Researcher: What surface of the target does this nanobody cover?

Modeller: It covers a largely hydrophobic helical face of a DUF1844 domain-containing protein from Desulfovibrionaceae, along with a neighbouring loop. All structures and binding outcomes here are computed predictions, not measurements.

Researcher: The target sequence is: MQQPHDTPSSTGNTKDCDCGSGLHDNGGQCLPEVNLSHFVLSLGMTAMFHLGEMPDPQTGSVITDLGLAKHTIDTLSMLKEKTEGNRTPEETKQLENLLFELRMLYVKKSN

The starting binder is: EVQLVESGGGLVQAGGSLRLSCVASGIAIGGSFLAWYRQPPGNERDWVATIFLSITELADSVKGRFTVSRDNAKNTLYLQMNSLEPEDTATYYCWDPLREIWGQGTLVTVSS

Backbone model:
């Protein structure tokens, strides 16, 4: 897909979008940059709401579901394995810190 | 021992801005899940924001007006509050869910 972001013809369509990459979609929706760090950190936040530490962004309800929390943590573990040898040092540190914190919180919530 | 200490609250006119601080001791803030909550007078504590590493989530009611950041060198979490409304009047707390530690809170009053 083409990049309309810096096309001269799009200069008149440029706006102070709340974010970046998605500014050319149907509705000016602002979307986060796609990279490994943002994806795994988003999954970390998903685990946090399944652990009951924040409301579900879709429903506004605080619901603890340890099965879904574990599933999300296992998904992060799978991603760590599948990306072995193909991460920056910063991405590796982020994944390791994220998994440590989530696993500890999961154990705490399970007892 | 882990402690969280909030500051920066005060009286502000509607439309104004404040920046709250939460200074942590006993933990390295850059590796922890931390959250901001607020308790309006006579009401329950409501979730405002969560931060972990480089990612944040904000409650819908404050998106576009509030931002969360941290300064690892000062071990401090910030809540930047812009375009304040009277409904934002509350005591604001920082929260560490793993260690179950609340700060003492800092009062924000937004007047018309």
């Amino acid at each position: 897909m083409q990049q309309p972001h810096d096309t001269p013809s799009s200069t008149g369509n440029t706006k102070d979008c709340d974010c970046g990459s998605g500014l050319h979609d149907n509705g000016g929706q602002c979307l986060p940059e796609v990279n490994l760090s943002h994806f795994v950190l988003s999954l970390g936040m998903t685990a946090m709401f399944h652990l009951g530490e924040m409301p579900d962004p879709q429903t506004g309800s605080v619901i603890t579901d340890l099965g879904l929390a574990k599933h999300t943590i296992d998904t992060l573990s799978m991603l760590k394995e599948k990306t072995e040898g193909n991460r920056t040092p910063e991405e590796t540190k982020q994944l390791e810190n994220l998994l440590f914190e989530l696993r500890m919180l999961y154990v705490k919530k399970s007892n | 021992e882990v402690q969280l200490v909030e500051s920066g609250g005060g009286l502000v006119q509607a439309g104004g801005s404040l920046r709250l601080s939460c200074v942590a001791s006993g933990i390295a803030i850059g590796g922890s899940f931390l959250a901001w909550y607020r308790q309006p007078p006579g009401n329950e504590r409501d979730w405002v924001a969560t931060i972990f590493l480089s990612i944040t989530e904000l409650a819908d009611s404050v998106k576009g007006r509030f931002t969360v950041s941290r300064d690892n060198a000062k071990n401090t979490l910030y809540l930047q509050m812009n375009s304040l409304e009277p409904e934002d009047t509350a005591t604001y707390y920082c929260w560490d869910p793993l260690r179950e530690i609340w700060g003492q809170g800092t009062l924000v009053t937004v007047s018309s």

With each chain numbered sequentially, rather than by an antibody scheme, where do they meet?

Modeller: The binder's F33, in CDR1, rests against target M48, L98, E101 and L102. CDR2 covers target L41 and M45, CDR3 reaches target E53, M104, L105 and K108, and framework W47 lies on the target loop at M54 and P55.

Researcher: Does the binder bind better with I51F, in CDR2?

Modeller: No, it is predicted to bind worse. I51 only grazes target M45, and the variant has no reliable pose. The ring may disturb the binder's own packing. The starting design remains the parent sequence, which changes only when a step improves on it.

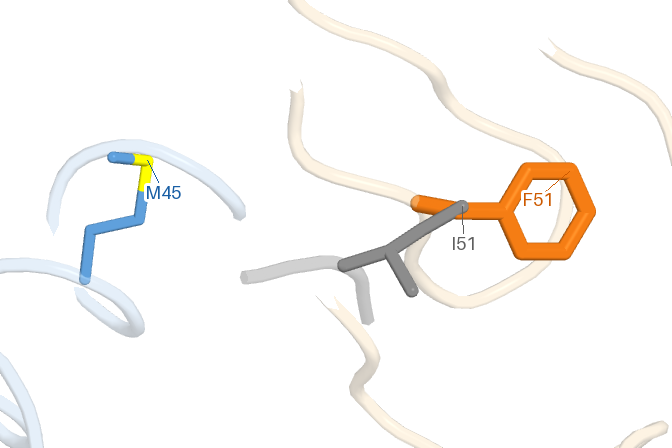
Binder I51F beside target M45, with the old side chain gray, the new one orange and target residues blue. Only one of the repeated predictions is pictured each time, with dashes for its possible hydrogen bonds; a bond that most other predictions lack is treated as absent in the text.

Researcher: Summarise the consequence of I55F, also in CDR2.

Modeller: Enhanced predicted binding, so F55 joins the parent sequence. The ring keeps isoleucine's contacts with target L41 and M45 and adds S42. That coverage may outweigh two losses: binder E57 leaves target M45, and binder E100 loses its packing and salt bridge with target K108.

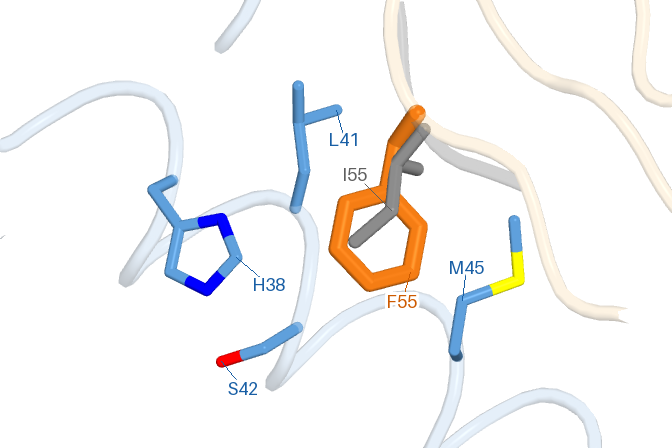
Binder I55F with target H38, L41, S42 and M45.

Researcher: Does F33V weaken binding?

Modeller: Yes, greatly, in the prediction. F33 sits among target M45, M48, L98, E101 and L102, whereas valine yields no dependable pose. It is probably too short to fill that mostly nonpolar site.

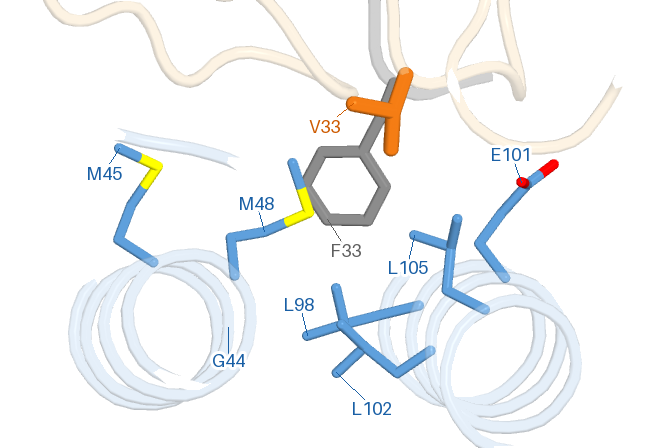
Binder F33V with target M45, M48, L98, E101 and L102.

Researcher: Does F52L, in CDR2, weaken or strengthen the grip?

Modeller: It sharply weakens the modelled grip. F52 lies against target L41, N97 and L98, and with leucine the binder's placement becomes uncertain. Hydrophobicity alone seems a poor replacement for the broad ring.

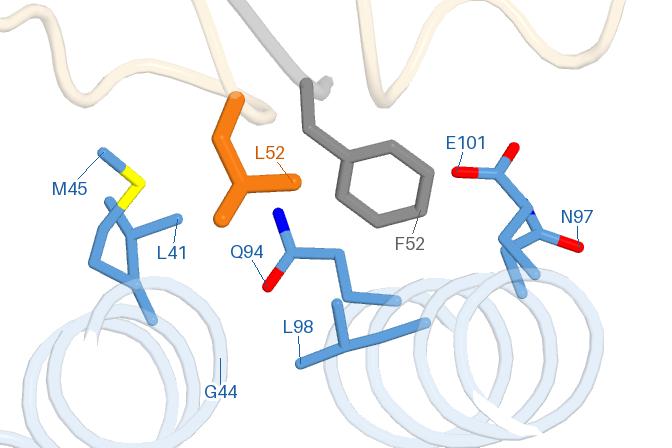
Binder F52L with target L41, N97, L98 and E101.

Researcher: Is binding better with F33L and F55L together?

Modeller: No, it is predicted to be far worse. The pair removes the rings lying against target M48 and L98 and against target L41 and S42, leaving no credible pose. This step cannot divide the blame between them.

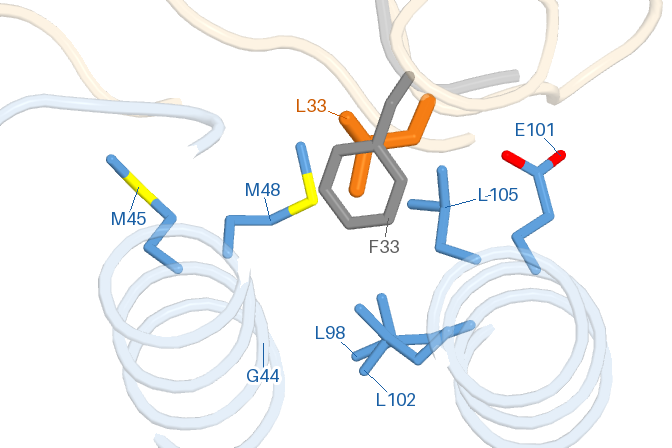
Binder F33L with target M45, M48, L98 and L102.

Researcher: Summarise the effect of A28T, in CDR1.

Modeller: Greatly reduced predicted binding. A28 has no lasting contact with the target, and the variant cannot be placed reliably. The contacts do not explain this loss.

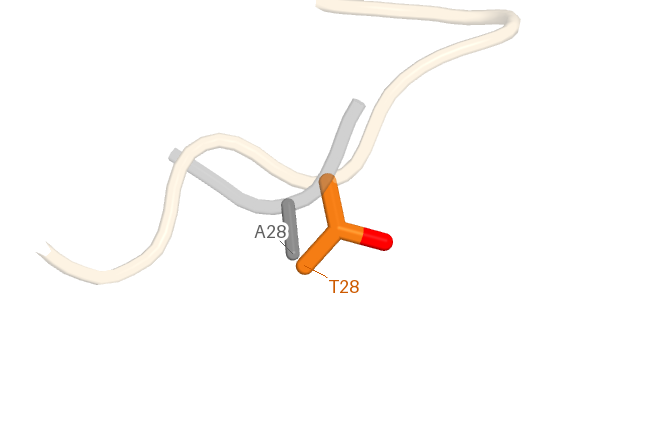
Binder A28T laid onto the parent's pose, with no target residue close enough to draw.

Researcher: Does A28T combined with S54E, in CDR2, weaken binding?

Modeller: No, it strengthens predicted binding, and both substitutions enter the parent sequence. T28 makes no steady contact, E54 brushes target L41 as serine does, and binder E57 regains target M45. Since A28T alone fares badly, S54E appears to make the difference, though its own contacts do not show why.

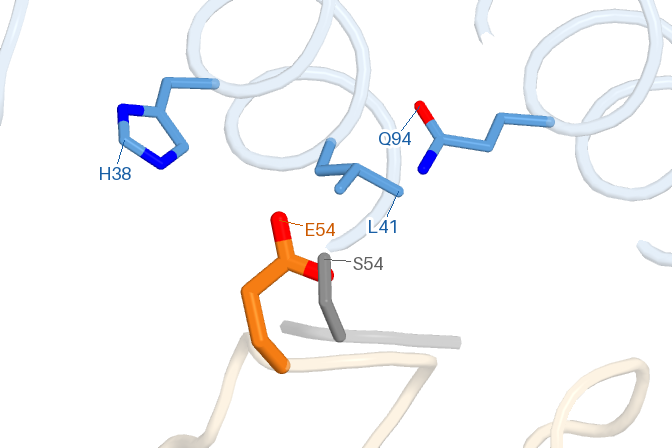
Binder S54E with target H38, L41 and Q94.

Researcher: Do F33W and the CDR2 substitution T56S weaken or strengthen the grip?

Modeller: Together they severely weaken the computed grip. In the parent, F33 supplements its packing with a backbone hydrogen bond to target E101, while T56 only skims target M45. The variant has no trustworthy pose. Tryptophan may be too bulky, but its effect is not isolated.

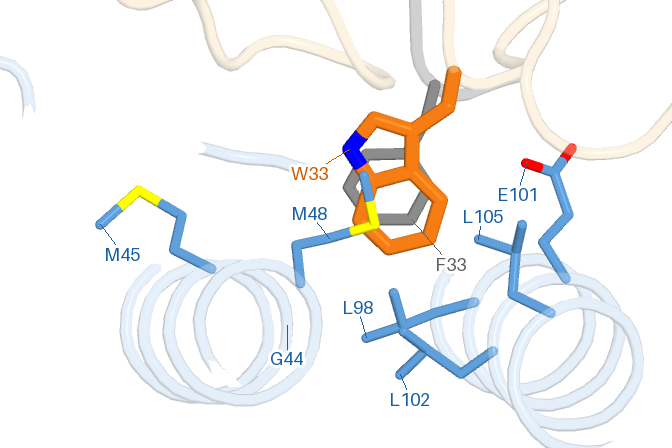
Binder F33W with target M45, M48, L98, E101 and L102.

Researcher: Does the binder do better with E57W in CDR2 and P97R in CDR3?

Modeller: No, far worse, by prediction. E57 lies against target M45 and M54, and P97 against target E53. With both replaced, no clear pose emerges. The larger side chains may crowd the target loop, and either could be responsible.

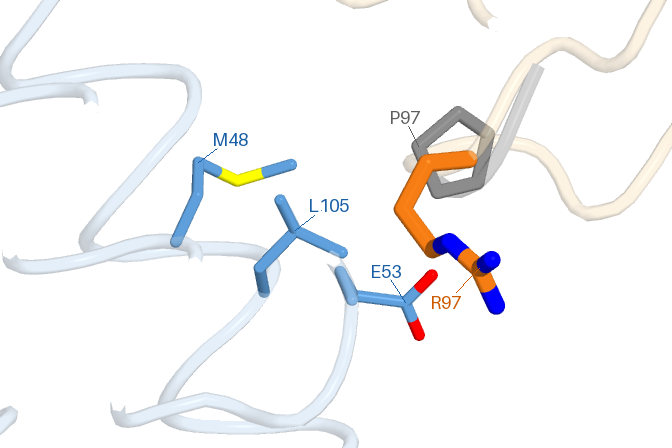
Binder P97R laid onto the parent's pose, with target M48, E53 and L105.

Researcher: Summarise what F33L does on its own.

Modeller: Much reduced binding is predicted. The ring's packing between the target's helices and the backbone bond to target E101 give way to an uncertain pose. Leucine is nonpolar too, so shape and size probably matter here.

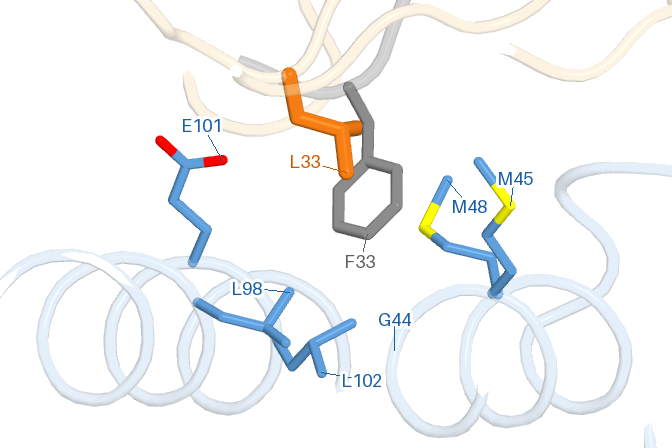
Binder F33L with target G44, M45, M48, L98, E101 and L102.

Researcher: Does L53R, in CDR2, weaken binding?

Modeller: Yes, the predicted loss is large. Leucine touches target L41 and Q94. Arginine keeps Q94 and forms a salt bridge with target E90, but leaves L41 and brings its positive charge near target K93. Binder F33 also loses its bond to target E101, and binder D60 its contact with target P57. Repulsion and these losses plausibly outweigh the bridge.

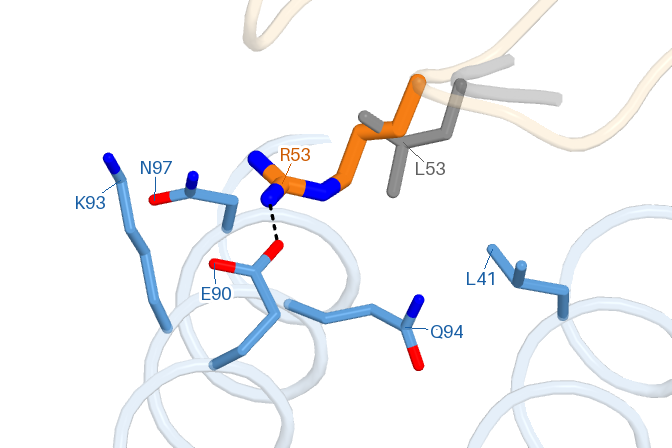
Binder L53R with target L41, E90, K93 and Q94.

Researcher: Does F52N loosen or tighten the grip?

Modeller: It greatly loosens the modelled grip. The ring covering target L41, N97 and L98 becomes a small polar amide, and no convincing pose remains. Together with F52L, this suggests a need for a large aromatic surface.

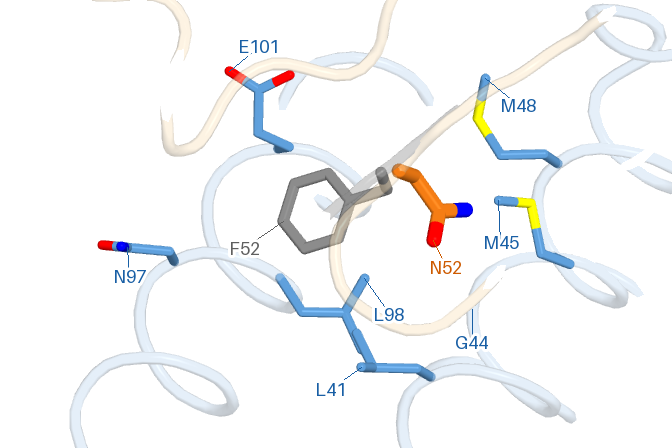
Binder F52N laid onto the parent's pose, with target L41, N97 and L98.

Researcher: Is binding better with T50I, in CDR2?

Modeller: No, it is computed to be much worse. T50 touches target M54, while the isoleucine variant has no secure placement. A nonpolar group might seem suited to methionine, but the space may be tight, or the hydroxyl may support the binder's own structure.

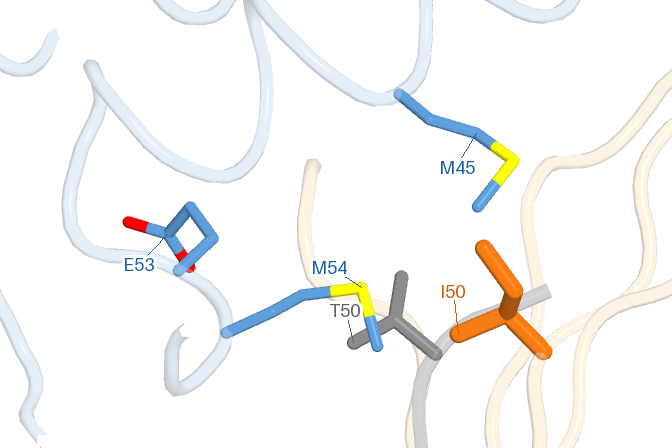
Binder T50I with target M45, E53 and M54.

Researcher: Summarise the consequence of P97N.

Modeller: Strongly reduced predicted binding. Proline rests against target E53, and asparagine leaves the pose unresolved. Proline restricts the backbone, so replacing it may let CDR3 lose a useful shape.

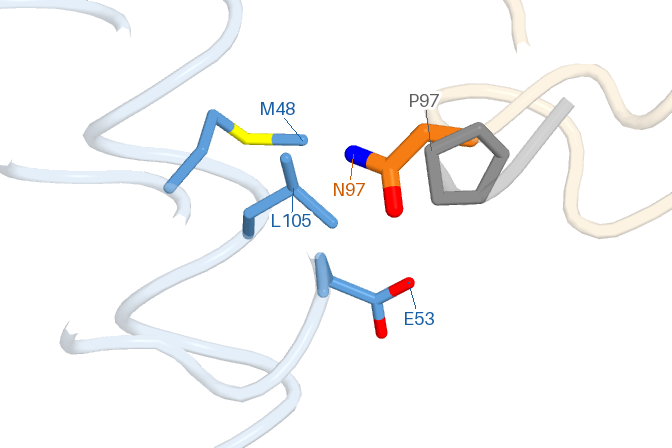
Binder P97N laid onto the parent's pose, with target M48, E53 and L105.

Researcher: Does E57L weaken binding?

Modeller: Yes, by a wide predicted margin. Leucine retains glutamate's contact with target M54 but loses M45. Binder W47 also leaves target M54, binder F55 leaves target S42, and binder F33 loses its bond to target E101. These scattered losses suggest that the binder sits differently.

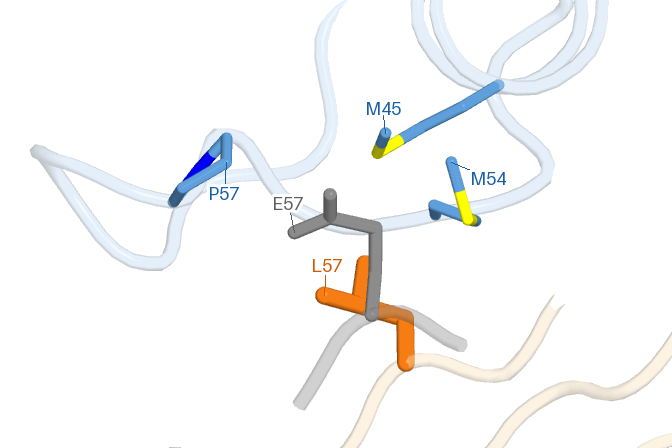
Binder E57L with target M45, M54 and P57.

Researcher: Does F33M weaken or strengthen the grip?

Modeller: It weakens the predicted grip severely. Phenylalanine nestles among the target's methionines and leucines, but the variant has no reliable pose. A flexible nonpolar chain apparently cannot stand in for the flat ring.

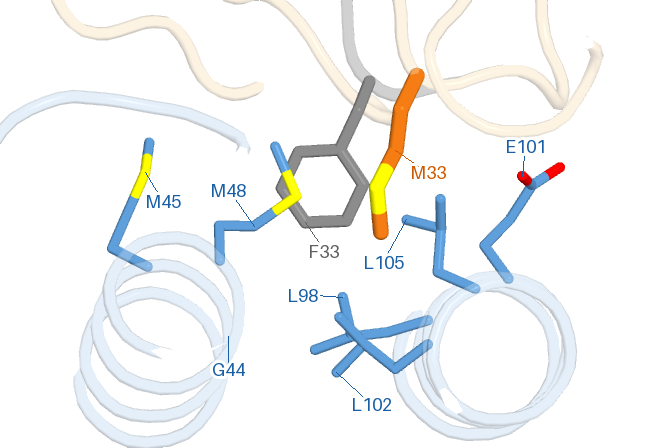
Binder F33M with target M45, M48, L98 and L102.

Researcher: Does the binder bind better with L34K, in CDR1?

Modeller: Yes, better in the prediction, and K34 joins the parent sequence. Neither leucine nor lysine steadily touches the target, although binder P97 gains contact with target M48. Any benefit is presumably indirect, perhaps through loop positioning.

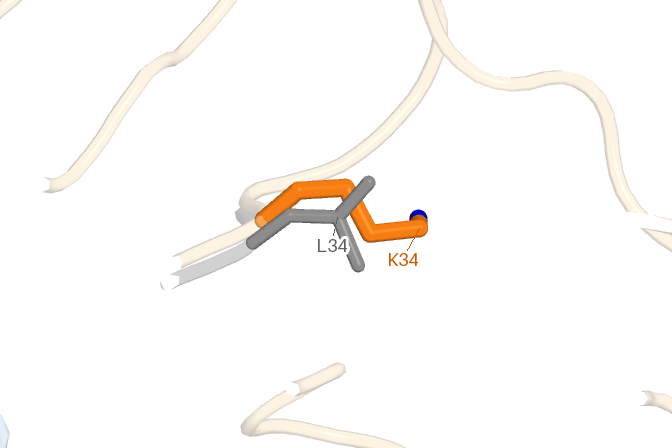
Binder L34K, with no target residue close enough to draw.

Researcher: Summarise the effect of F55V.

Modeller: Enhanced predicted binding, so V55 is carried forward. Valine keeps target L41 and M45 and trades S42 for H38. Binder F33 gains target G44, while binder P97 leaves target E53. Since phenylalanine beats isoleucine in an earlier parent, size alone explains little. The best fit may depend on the surrounding substitutions.

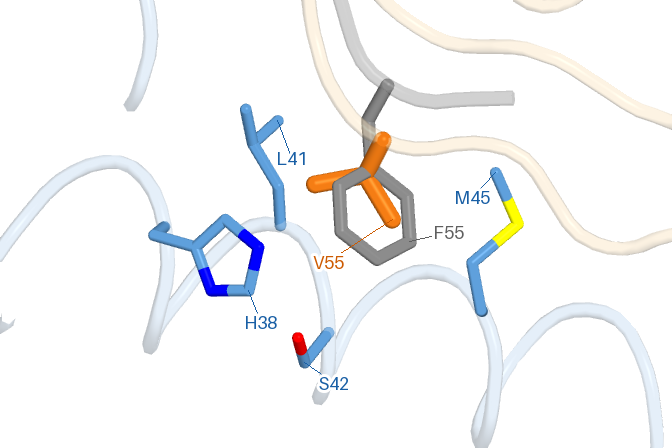
Binder F55V with target H38, L41, S42 and M45.

Researcher: Does L53D weaken binding?

Modeller: No, it strengthens modelled binding and is kept. Leucine's packing against target L41 and Q94 gives way to a hydrogen bond with Q94. Binder E54 also bonds to Q94, though binder L98 loses its packing against target K108. Given arginine's result, a short acidic group seems to suit this polar edge near target K93.

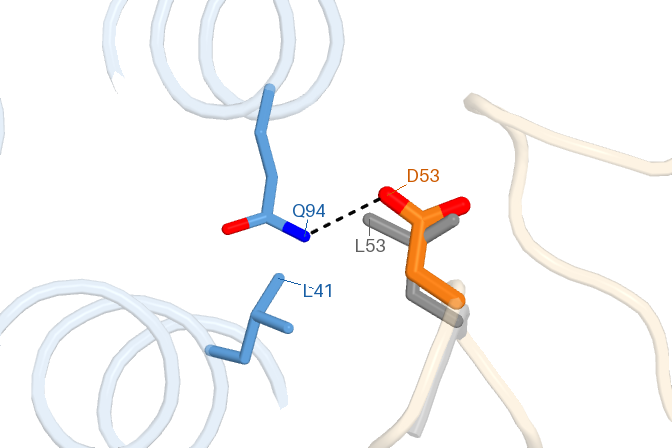
Binder L53D with target L41 and Q94.

Researcher: Which design is best overall?

Modeller: The one carrying A28T, L34K, L53D, S54E and I55V relative to the start. It is predicted to bind far better than the starting binder, with a confidently modelled interface. Its sequence is: EVQLVESGGGLVQAGGSLRLSCVASGITIGGSFKAWYRQPPGNERDWVATIFDEVTELADSVKGRFTVSRDNAKNTLYLQMNSLEPEDTATYYCWDPLREIWGQGTLVTVSS

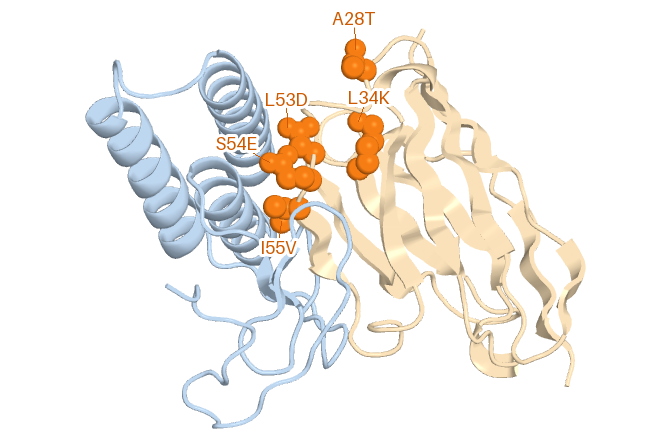
The whole final complex, with the target pale blue, the binder pale orange and side chains that differ from the start as orange spheres.

Researcher: What does this target want from a binder?

Modeller: The predictions favor two phenylalanines at the centre: binder F33 among target G44, M45, M48, L98, E101 and L102, and binder F52 against target L41, N97, L98 and E101. Beside them, they favor a nonpolar residue at binder position 55 over target L41 and M45, with valine preferred in the final setting. At the edge, the binder's acidic D53 and E54 hydrogen-bond to target Q94.

Binder W47, T50, E57 and D60 cover the target loop. In CDR3, P97 meets target M48, binder L98 lies against target M104 and L105, and binder R99 and E100 form salt bridges with target E101 and K108, respectively.

The predictions argue against replacing either central ring, putting arginine at binder position 53 near target K93, giving up binder P97, or swapping binder T50 or E57 for a hydrophobic residue merely because target methionines lie nearby.